# Nanobody substitutions at the surface of a CPCC domain protein

An arginine projected from a helix of the target and met the backbone of the starting nanobody's CDR3 loop. The target was a cysteine-rich CPCC domain-containing protein from Stappiaceae, possibly a single domain of it. All structures and judgments of binding here came from computation, not experiment.

Target sequence: MNRQTACKCCGYNTIGPEGDDSYEICPVCFWEADPVQNANPEFAGGANVPSPDEARRTFSAIGACEPRFLEQVRMPHFTEFPENN

Starting nanobody: QVQLVESGGGLVQAGGSLRLSCAASGFTTNDYITYWYRQAPGKEREWVAAIPQNPSVTRYADSVKGRFTISRDNAKNTVYLQMNSLKPEDTAVYYCNVRLFLRGYGSENYWGQGTQVTVSA

The two are predicted to dock like this:
Amino acid sequence: MNRQTACKCCGYNTIGPEGDDSYEICPVCFWEADPVQNANPEFAGGANVPSPDEARRTFSAIGACEPRFLEQVRMPHFTEFPENN
Amino acid sequence: QVQLVESGGGLVQAGGSLRLSCAASGFTTNDYITYWYRQAPGKEREWVAAIPQNPSVTRYADSVKGRFTISRDNAKNTVYLQMNSLKPEDTAVYYCNVRLFLRGYGSENYWGQGTQVTVSA
């Protein structure tokens, strides 16, 4: 019933079943699931300031989609890894 | 082919130290995050520490803060976990994990086979 959806920024299964249209905030990277940005990798200035492409680079570099969220993010639980959904 | 090899585990008395290594090979980019997870018998695998591409932004589980230090040697493509003031509750198989980000929403995820750490009272 409650299958999680992969966050478009960090790739962990942290978004609820409504997925890319949900506007839920990923607890691992703090990306907000904005349907326009999730569908358009270069689109900045939606619910999130950075585009998906920018946010993914920032996540790889520091572990959050933007530096301002570094103290709010958490690490993925083992069950949120792609192979465990 | 990407491979991760953990080493450095063993038997140590409480209060002692060990240094774990996670040697990576086969990577064509350095756009990745390295995690340490651990799994004690009968428990779920749990996060211990993380080092993203920027090594100044390390993170630790509360249970290990101040005792464990994660670091990276880019020349050797190796991540270390320095474990000090070890306690019996640190006993577990320790796994390194690399999260590699690809262009265009792709990503890959690799686990080592683990190294046993046993801390005796």
């Amino acid at each position: 019933m409650n299958r999680q959806t992969a966050c478009k920024c960090c790739g962990y299964n942290t978004i609820g079943p409504e997925g890319d249209d949900s506007y839920e905030i990923c607890p691992v990277c703090f990306w907000e699931a904005d349907p326009v940005q999730n569908a358009n990798p270069e689109f900045a200035g939606g619910a999130n300031v950075p585009s998906p492409d920018e946010a993914r680079r920032t996540f790889s570099a520091i572990g959050a989609c933007e530096p301002r969220f570094l103290e709010q993010v958490r690490m993925p639980h083992f069950t949120e890894f792609p192979e465990n959904n | 082919q990407v491979q991760l090899v953990e080493s450095g585990g063993g038997l140590v008395q409480a209060g002692g130290s060990l240094r774990l290594s996670c040697a990576a090979s086969g990577f064509t980019t350095n756009d990745y995050i390295t995690y340490w997870y651990r799994q004690a018998p009968g428990k779920e695998r749990e996060w211990v520490a993380a080092i993203p591409q920027n090594p100044s932004v390390t993170r630790y589980a509360d249970s290990v803060k101040g005792r464990f230090t994660i670091s990276r040697d880019n020349a050797k493509n190796t991540v270390y976990l320095q474990m000090n003031s070890l306690k019996p509750e640190d006993t577990a198989v320790y796994y390194c994990n690399v999260r590699l980000f690809l262009r265009g929403y792709g990503s890959e995820n690799y686990w080592g086979q683990g190294t046993q750490v046993t801390v005796s009272a």

Numbering runs sequentially along each chain, without an antibody scheme. Besides that arginine, Arg56, the target offered Ser60 and Ala61 to CDR2, and Met75, Pro76, Phe78 and Phe81 to CDR1 and framework residues. Each variant was built on and compared with the reference, the best design up to that point. Substitutions always refer to the binder.

## CDR1 and the CDR3 tip

Tyr32Leu + Tyr35Trp was predicted to be harmful. Trp35 kept the tyrosine's contacts with target Tyr12, Met75 and Pro76 and also reached Phe59, while Leu32 gave up a marginal contact with Ser60. Elsewhere, hydrogen bonds to target Ser60 and Arg56 disappeared, suggesting that the bulkier ring may have shifted the binder.

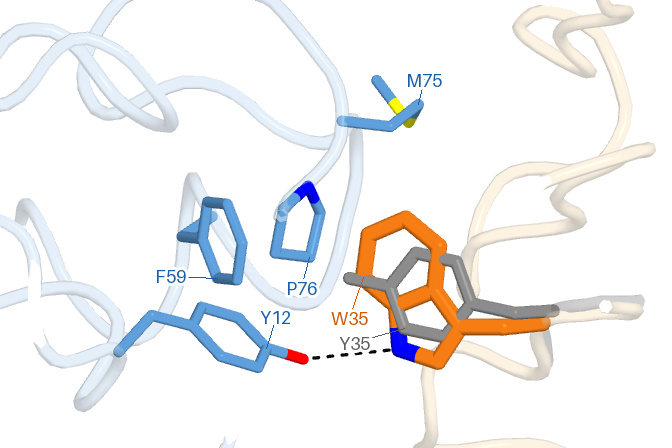
Tyr35Trp beside target Tyr12, Phe59, Met75 and Pro76, with the old side chain gray, the new one orange and target residues blue. Throughout, dashed lines are the polar contacts of just the one model drawn; the discussion ignores those that don't recur across predictions.

With Tyr105Phe + Ser107Thr, the modelled interface improved, and this variant became the reference. Phe105 lacked the tyrosine's hydrogen bond to the backbone of target Asn38, but lay against Asn38 and Ala39 as well as Lys8, Pro41 and Pro52. Thr107 only grazed the target. The proline-lined patch may suit a nonpolar ring, although neither substitution was tested alone.

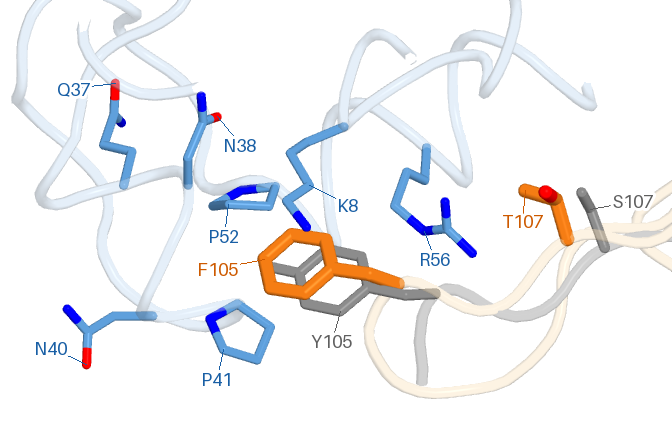
Tyr105Phe + Ser107Thr near target Lys8, Asn38, Pro41, Pro52 and Arg56.

## CDR2 along the target helix

Predicted affinity fell sharply with Gln53Pro. The backbone of Gln53 had hydrogen-bonded to that of target Ser60, whereas proline merely rested against Ala61, and binder Ile33 lost contact with Phe59. Proline has no amide hydrogen and restricts backbone geometry, either of which could have broken the pairing.

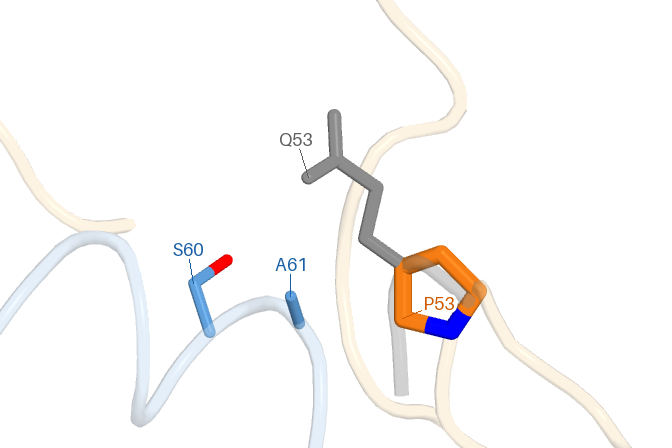
Gln53Pro beside target Ser60 and Ala61.

Val57Tyr + Gly106Asp was expected to enhance affinity and was carried forward. In CDR2, Tyr57 spanned target Ile62 and Leu70, where valine had reached only Ile62. In CDR3, Asp106 preserved the backbone hydrogen bond to Arg56. Broader hydrophobic contact or a negative charge near the arginine could have contributed.

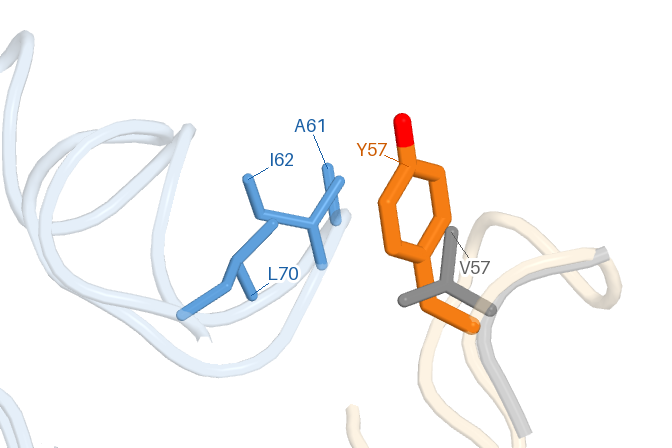
Val57Tyr beside target Ala61, Ile62 and Leu70.

## CDR3 near Arg56 and Glu83

The modelled interface deteriorated with Leu102Ile + Asp106Lys. Both positions kept their backbone hydrogen bonds to target Arg56, but binder Gly104 lost its own, and Phe105 drew away from Ala39. A positive charge near arginine, or the more restrictive branching of isoleucine, may have disturbed the loop.

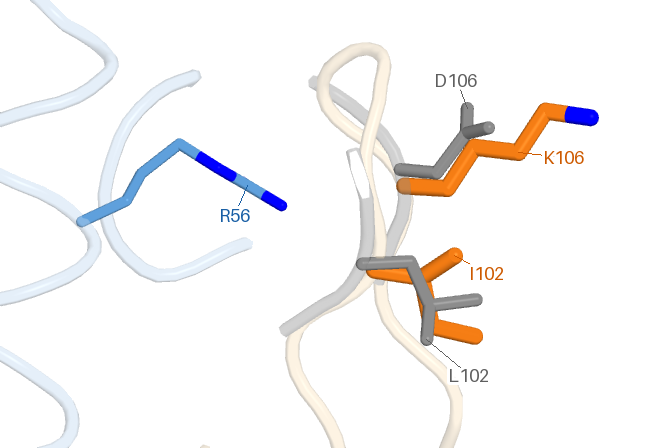
Leu102Ile + Asp106Lys around target Arg56.

Asp106Tyr + Asn109Lys was predicted to be severely damaging. Tyr106 lay against target Glu83 instead of bonding to Arg56, and binder Leu102 and Gly104 also lost their bonds to the arginine. Asn109 had touched Phe81 and hydrogen-bonded to Glu83, but Lys109 held no lasting contact despite its complementary charge. CDR3 appeared to have been displaced.

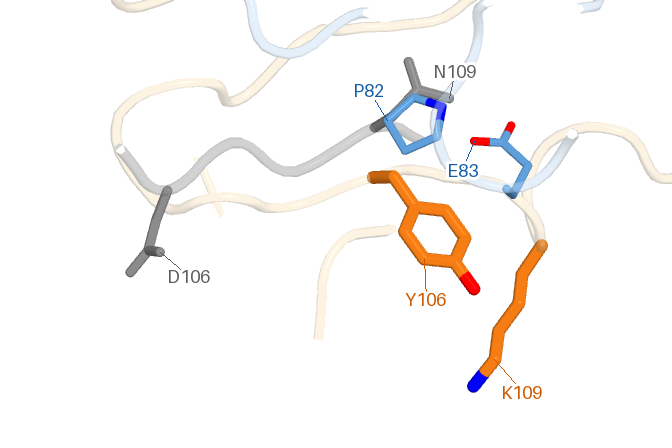
Asp106Tyr + Asn109Lys near target Pro82 and Glu83, with the old binder superimposed on the new pose.

## The CDR2 backbone and flank

Gln53Ala + Asn54Asp was predicted to be tolerated, with essentially no change, and the reference stood. Both backbone pairings, to target Ser60 and Ala61 respectively, survived. This stretch therefore seemed to depend on its main chain more than its side chains.

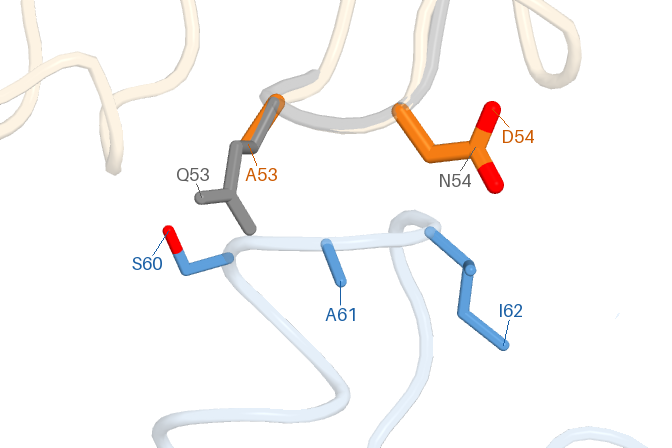
Gln53Ala + Asn54Asp beside target Ser60, Ala61 and Ile62.

Arg59Ser + Thr107His was expected to reduce affinity greatly. Binder Arg59 had hydrogen-bonded to the backbone of target Leu70 and lain along Met75; the short serine only brushed Met75. His107 settled against target Gly11, while binder Leu102 lost its bond to Arg56. Both lost reach in CDR2 and crowding in CDR3 were plausible causes.

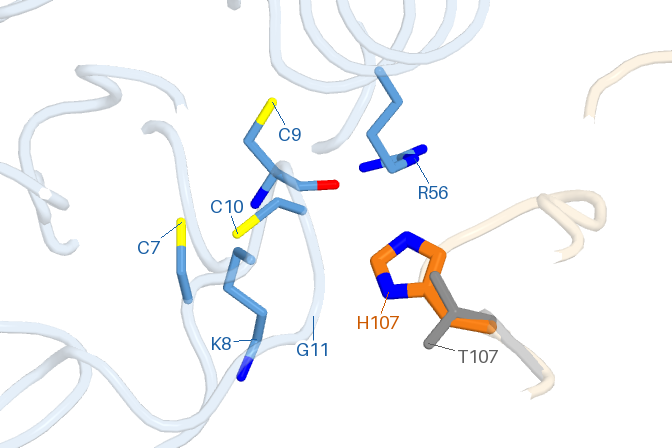
Thr107His near target Cys7 to Gly11 and Arg56.

## CDR1 and neighboring CDR2 positions

Predicted affinity rose with Thr29Ile, which became the reference. Neither residue made a stable target contact, so direct interactions did not explain the gain. Elsewhere, binder Arg99 exchanged hydrogen bonds to the Cys10 and Gly11 backbones for a salt bridge with Glu83, and Tyr35 traded its Tyr12 hydrogen bond for contact with Met75. The effect may have been indirect.

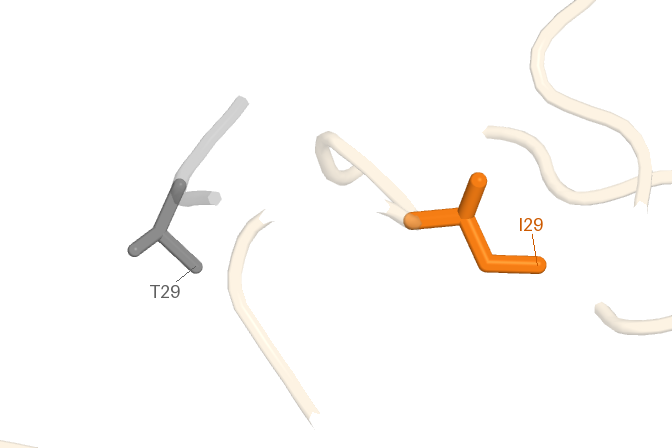
Thr29Ile, with the old binder superimposed on the new pose and no target residue near enough to show.

Ile33Val + Arg59Asp was predicted to be very harmful. The variant could not be placed reliably on the target, so its contacts were unknown. It shortened the side chain covering target Phe59 and Ser60 and reversed the charge of the one bonded to Leu70. Both variants lacking binder Arg59 fared much worse, though each carried another substitution.

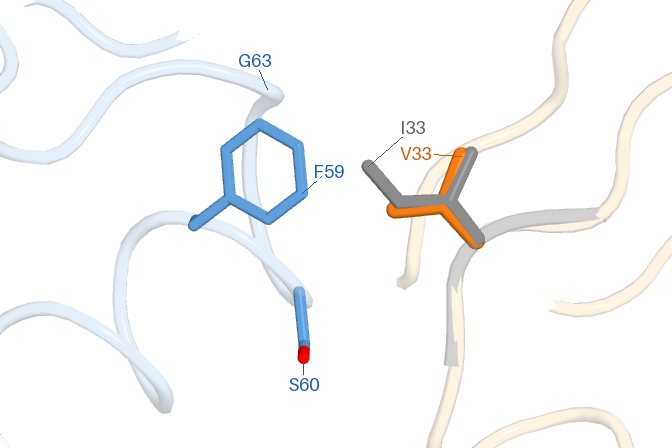
Ile33Val near target Phe59, Ser60 and Gly63, with the variant superimposed on the earlier design's pose.

The reversion Tyr57Val left predicted affinity about the same and was not adopted. Valine kept contact with target Ile62 but not Leu70. The ring thus seemed dispensable in this background, hinting that Asp106 had contributed to the earlier joint gain.

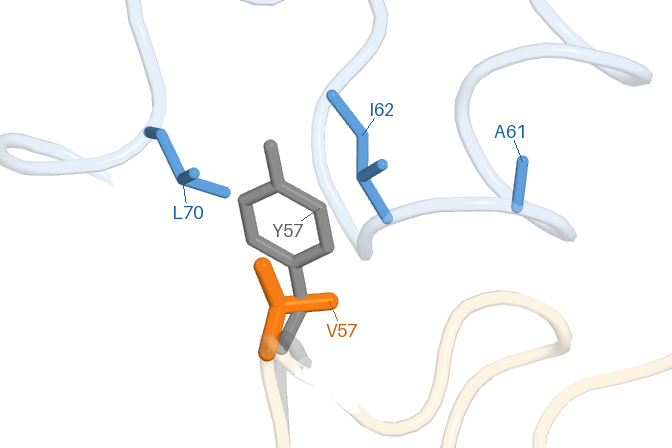
Tyr57Val beside target Ala61, Ile62 and Leu70.

Gln53Ala alone was predicted to be harmless but brought no gain, so glutamine stayed. Alanine lost contact with target Ala61 yet retained the backbone bond to Ser60, again pointing to the main chain as the important element.

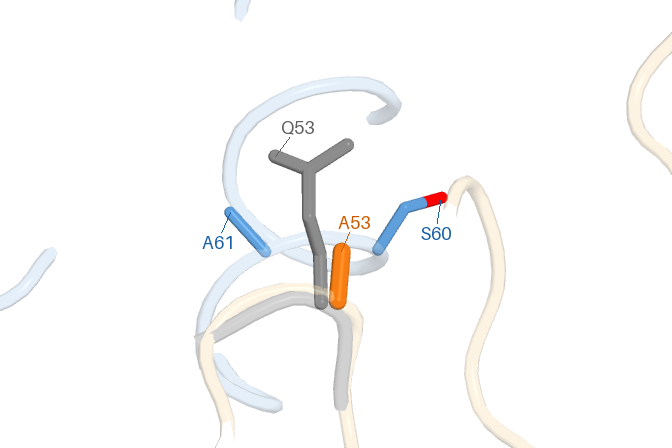
Gln53Ala beside target Ser60 and Ala61.

With Asp31Tyr, the modelled interface neither improved nor deteriorated appreciably, and the reference was kept. Both residues only skimmed target Ser60, so the added ring apparently found little surface to cover.

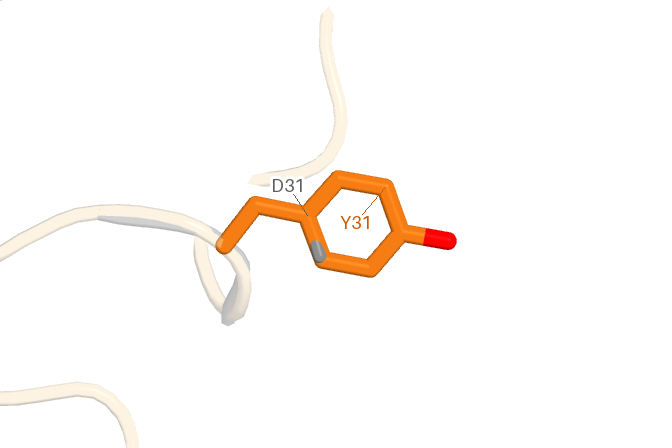
Asp31Tyr, with no target residue near enough to show.

## The base and tip of CDR3

Tyr32His + Asn109Asp was expected to reduce affinity. Position 32 remained peripheral. Asp109 still touched target Phe81 but no longer Glu83, and the salt bridge from binder Arg99 to Glu83 vanished. Repulsion between carboxylates was plausible, but Lys109 had also lost Glu83, so a neutral residue may simply have fitted better.

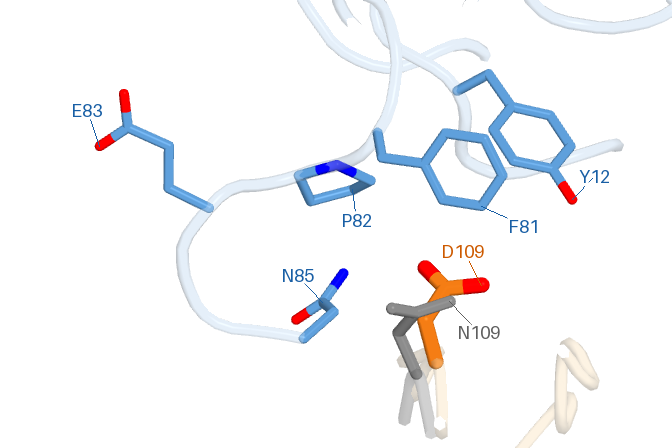
Asn109Asp near target Tyr12, Phe81, Pro82 and Glu83.

Phe105Leu was predicted to be tolerated, with little net effect, and phenylalanine was retained. Leucine lost target Asn38 and Ala39, kept Lys8, Pro41 and Pro52, and leaned against Arg56 while preserving the backbone bond to it. The patch appeared to accept a nonpolar side chain with or without a ring.

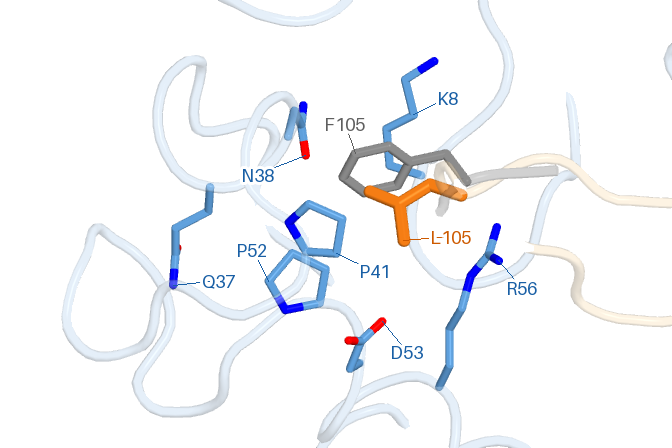
Phe105Leu among target Lys8, Asn38, Pro41, Pro52 and Arg56.

Predicted affinity fell with Gln53Arg + Arg99Asn. Arg53 kept the Ser60 pairing and added a hydrogen bond to the backbone of target Arg57. Asn99 stayed against Tyr12 and bonded to the Cys10 backbone but could not form the Glu83 salt bridge, while binder Asp106 lost its bond to Arg56. These losses may have outweighed the new contacts.

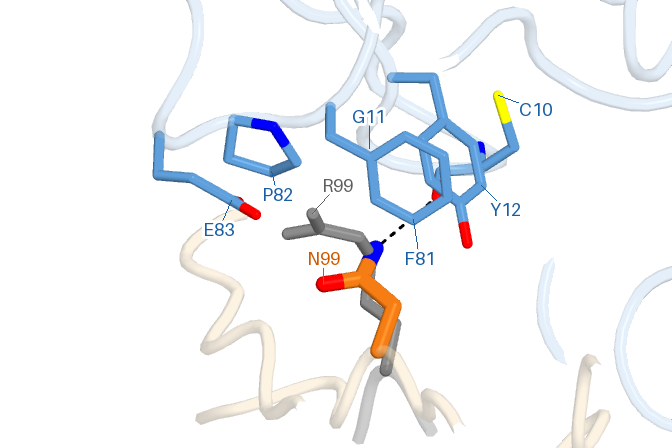
Arg99Asn near target Cys10, Gly11, Tyr12 and Glu83.

## What the target favors

The best design carried Thr29Ile + Val57Tyr + Tyr105Phe + Gly106Asp + Ser107Thr. Its interface was modelled with confidence and predicted to be far better than that of the starting nanobody.

Final nanobody: QVQLVESGGGLVQAGGSLRLSCAASGFTINDYITYWYRQAPGKEREWVAAIPQNPSYTRYADSVKGRFTISRDNAKNTVYLQMNSLKPEDTAVYYCNVRLFLRGFDTENYWGQGTQVTVSA

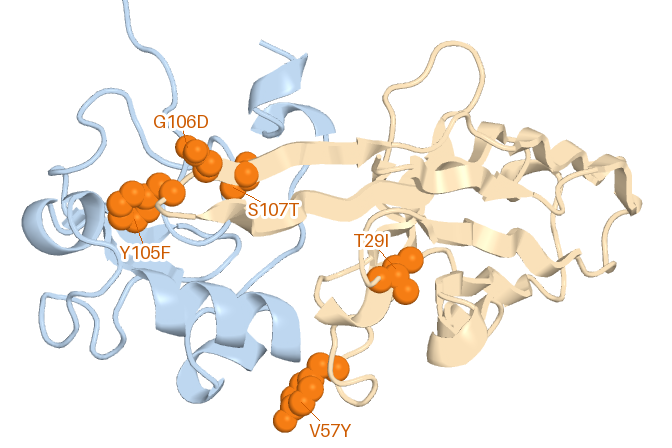
The final complex, with the target pale blue, the binder pale orange and side chains that differ from the start shown as orange spheres.

The predictions favored backbone hydrogen bonds from binder positions 104 to 106 to target Arg56, and from positions 53 and 54 to Ser60 and Ala61. They favored a nonpolar side chain at 105, with phenylalanine and leucine comparable, and accepted tyrosine or valine at 57. Isoleucine at 29 helped from outside the interface. Binder Tyr35, Tyr37, Arg45, Trp47 and Trp111 covered the target surface from Met75 to Phe81, and Ile33 and Phe101 covered Phe59, although their individual contributions were not isolated.

On the evidence of paired substitutions, the predictions also favored binder Arg59 for its reach to the Leu70 backbone, Asp106 near Arg56, and Arg99 with a neutral Asn109 facing Glu83. The clearest substitution to avoid was proline at 53. Less certainly, the models disfavored tryptophan at 35, short side chains at 59, lysine or tyrosine at 106, and either charge at 109.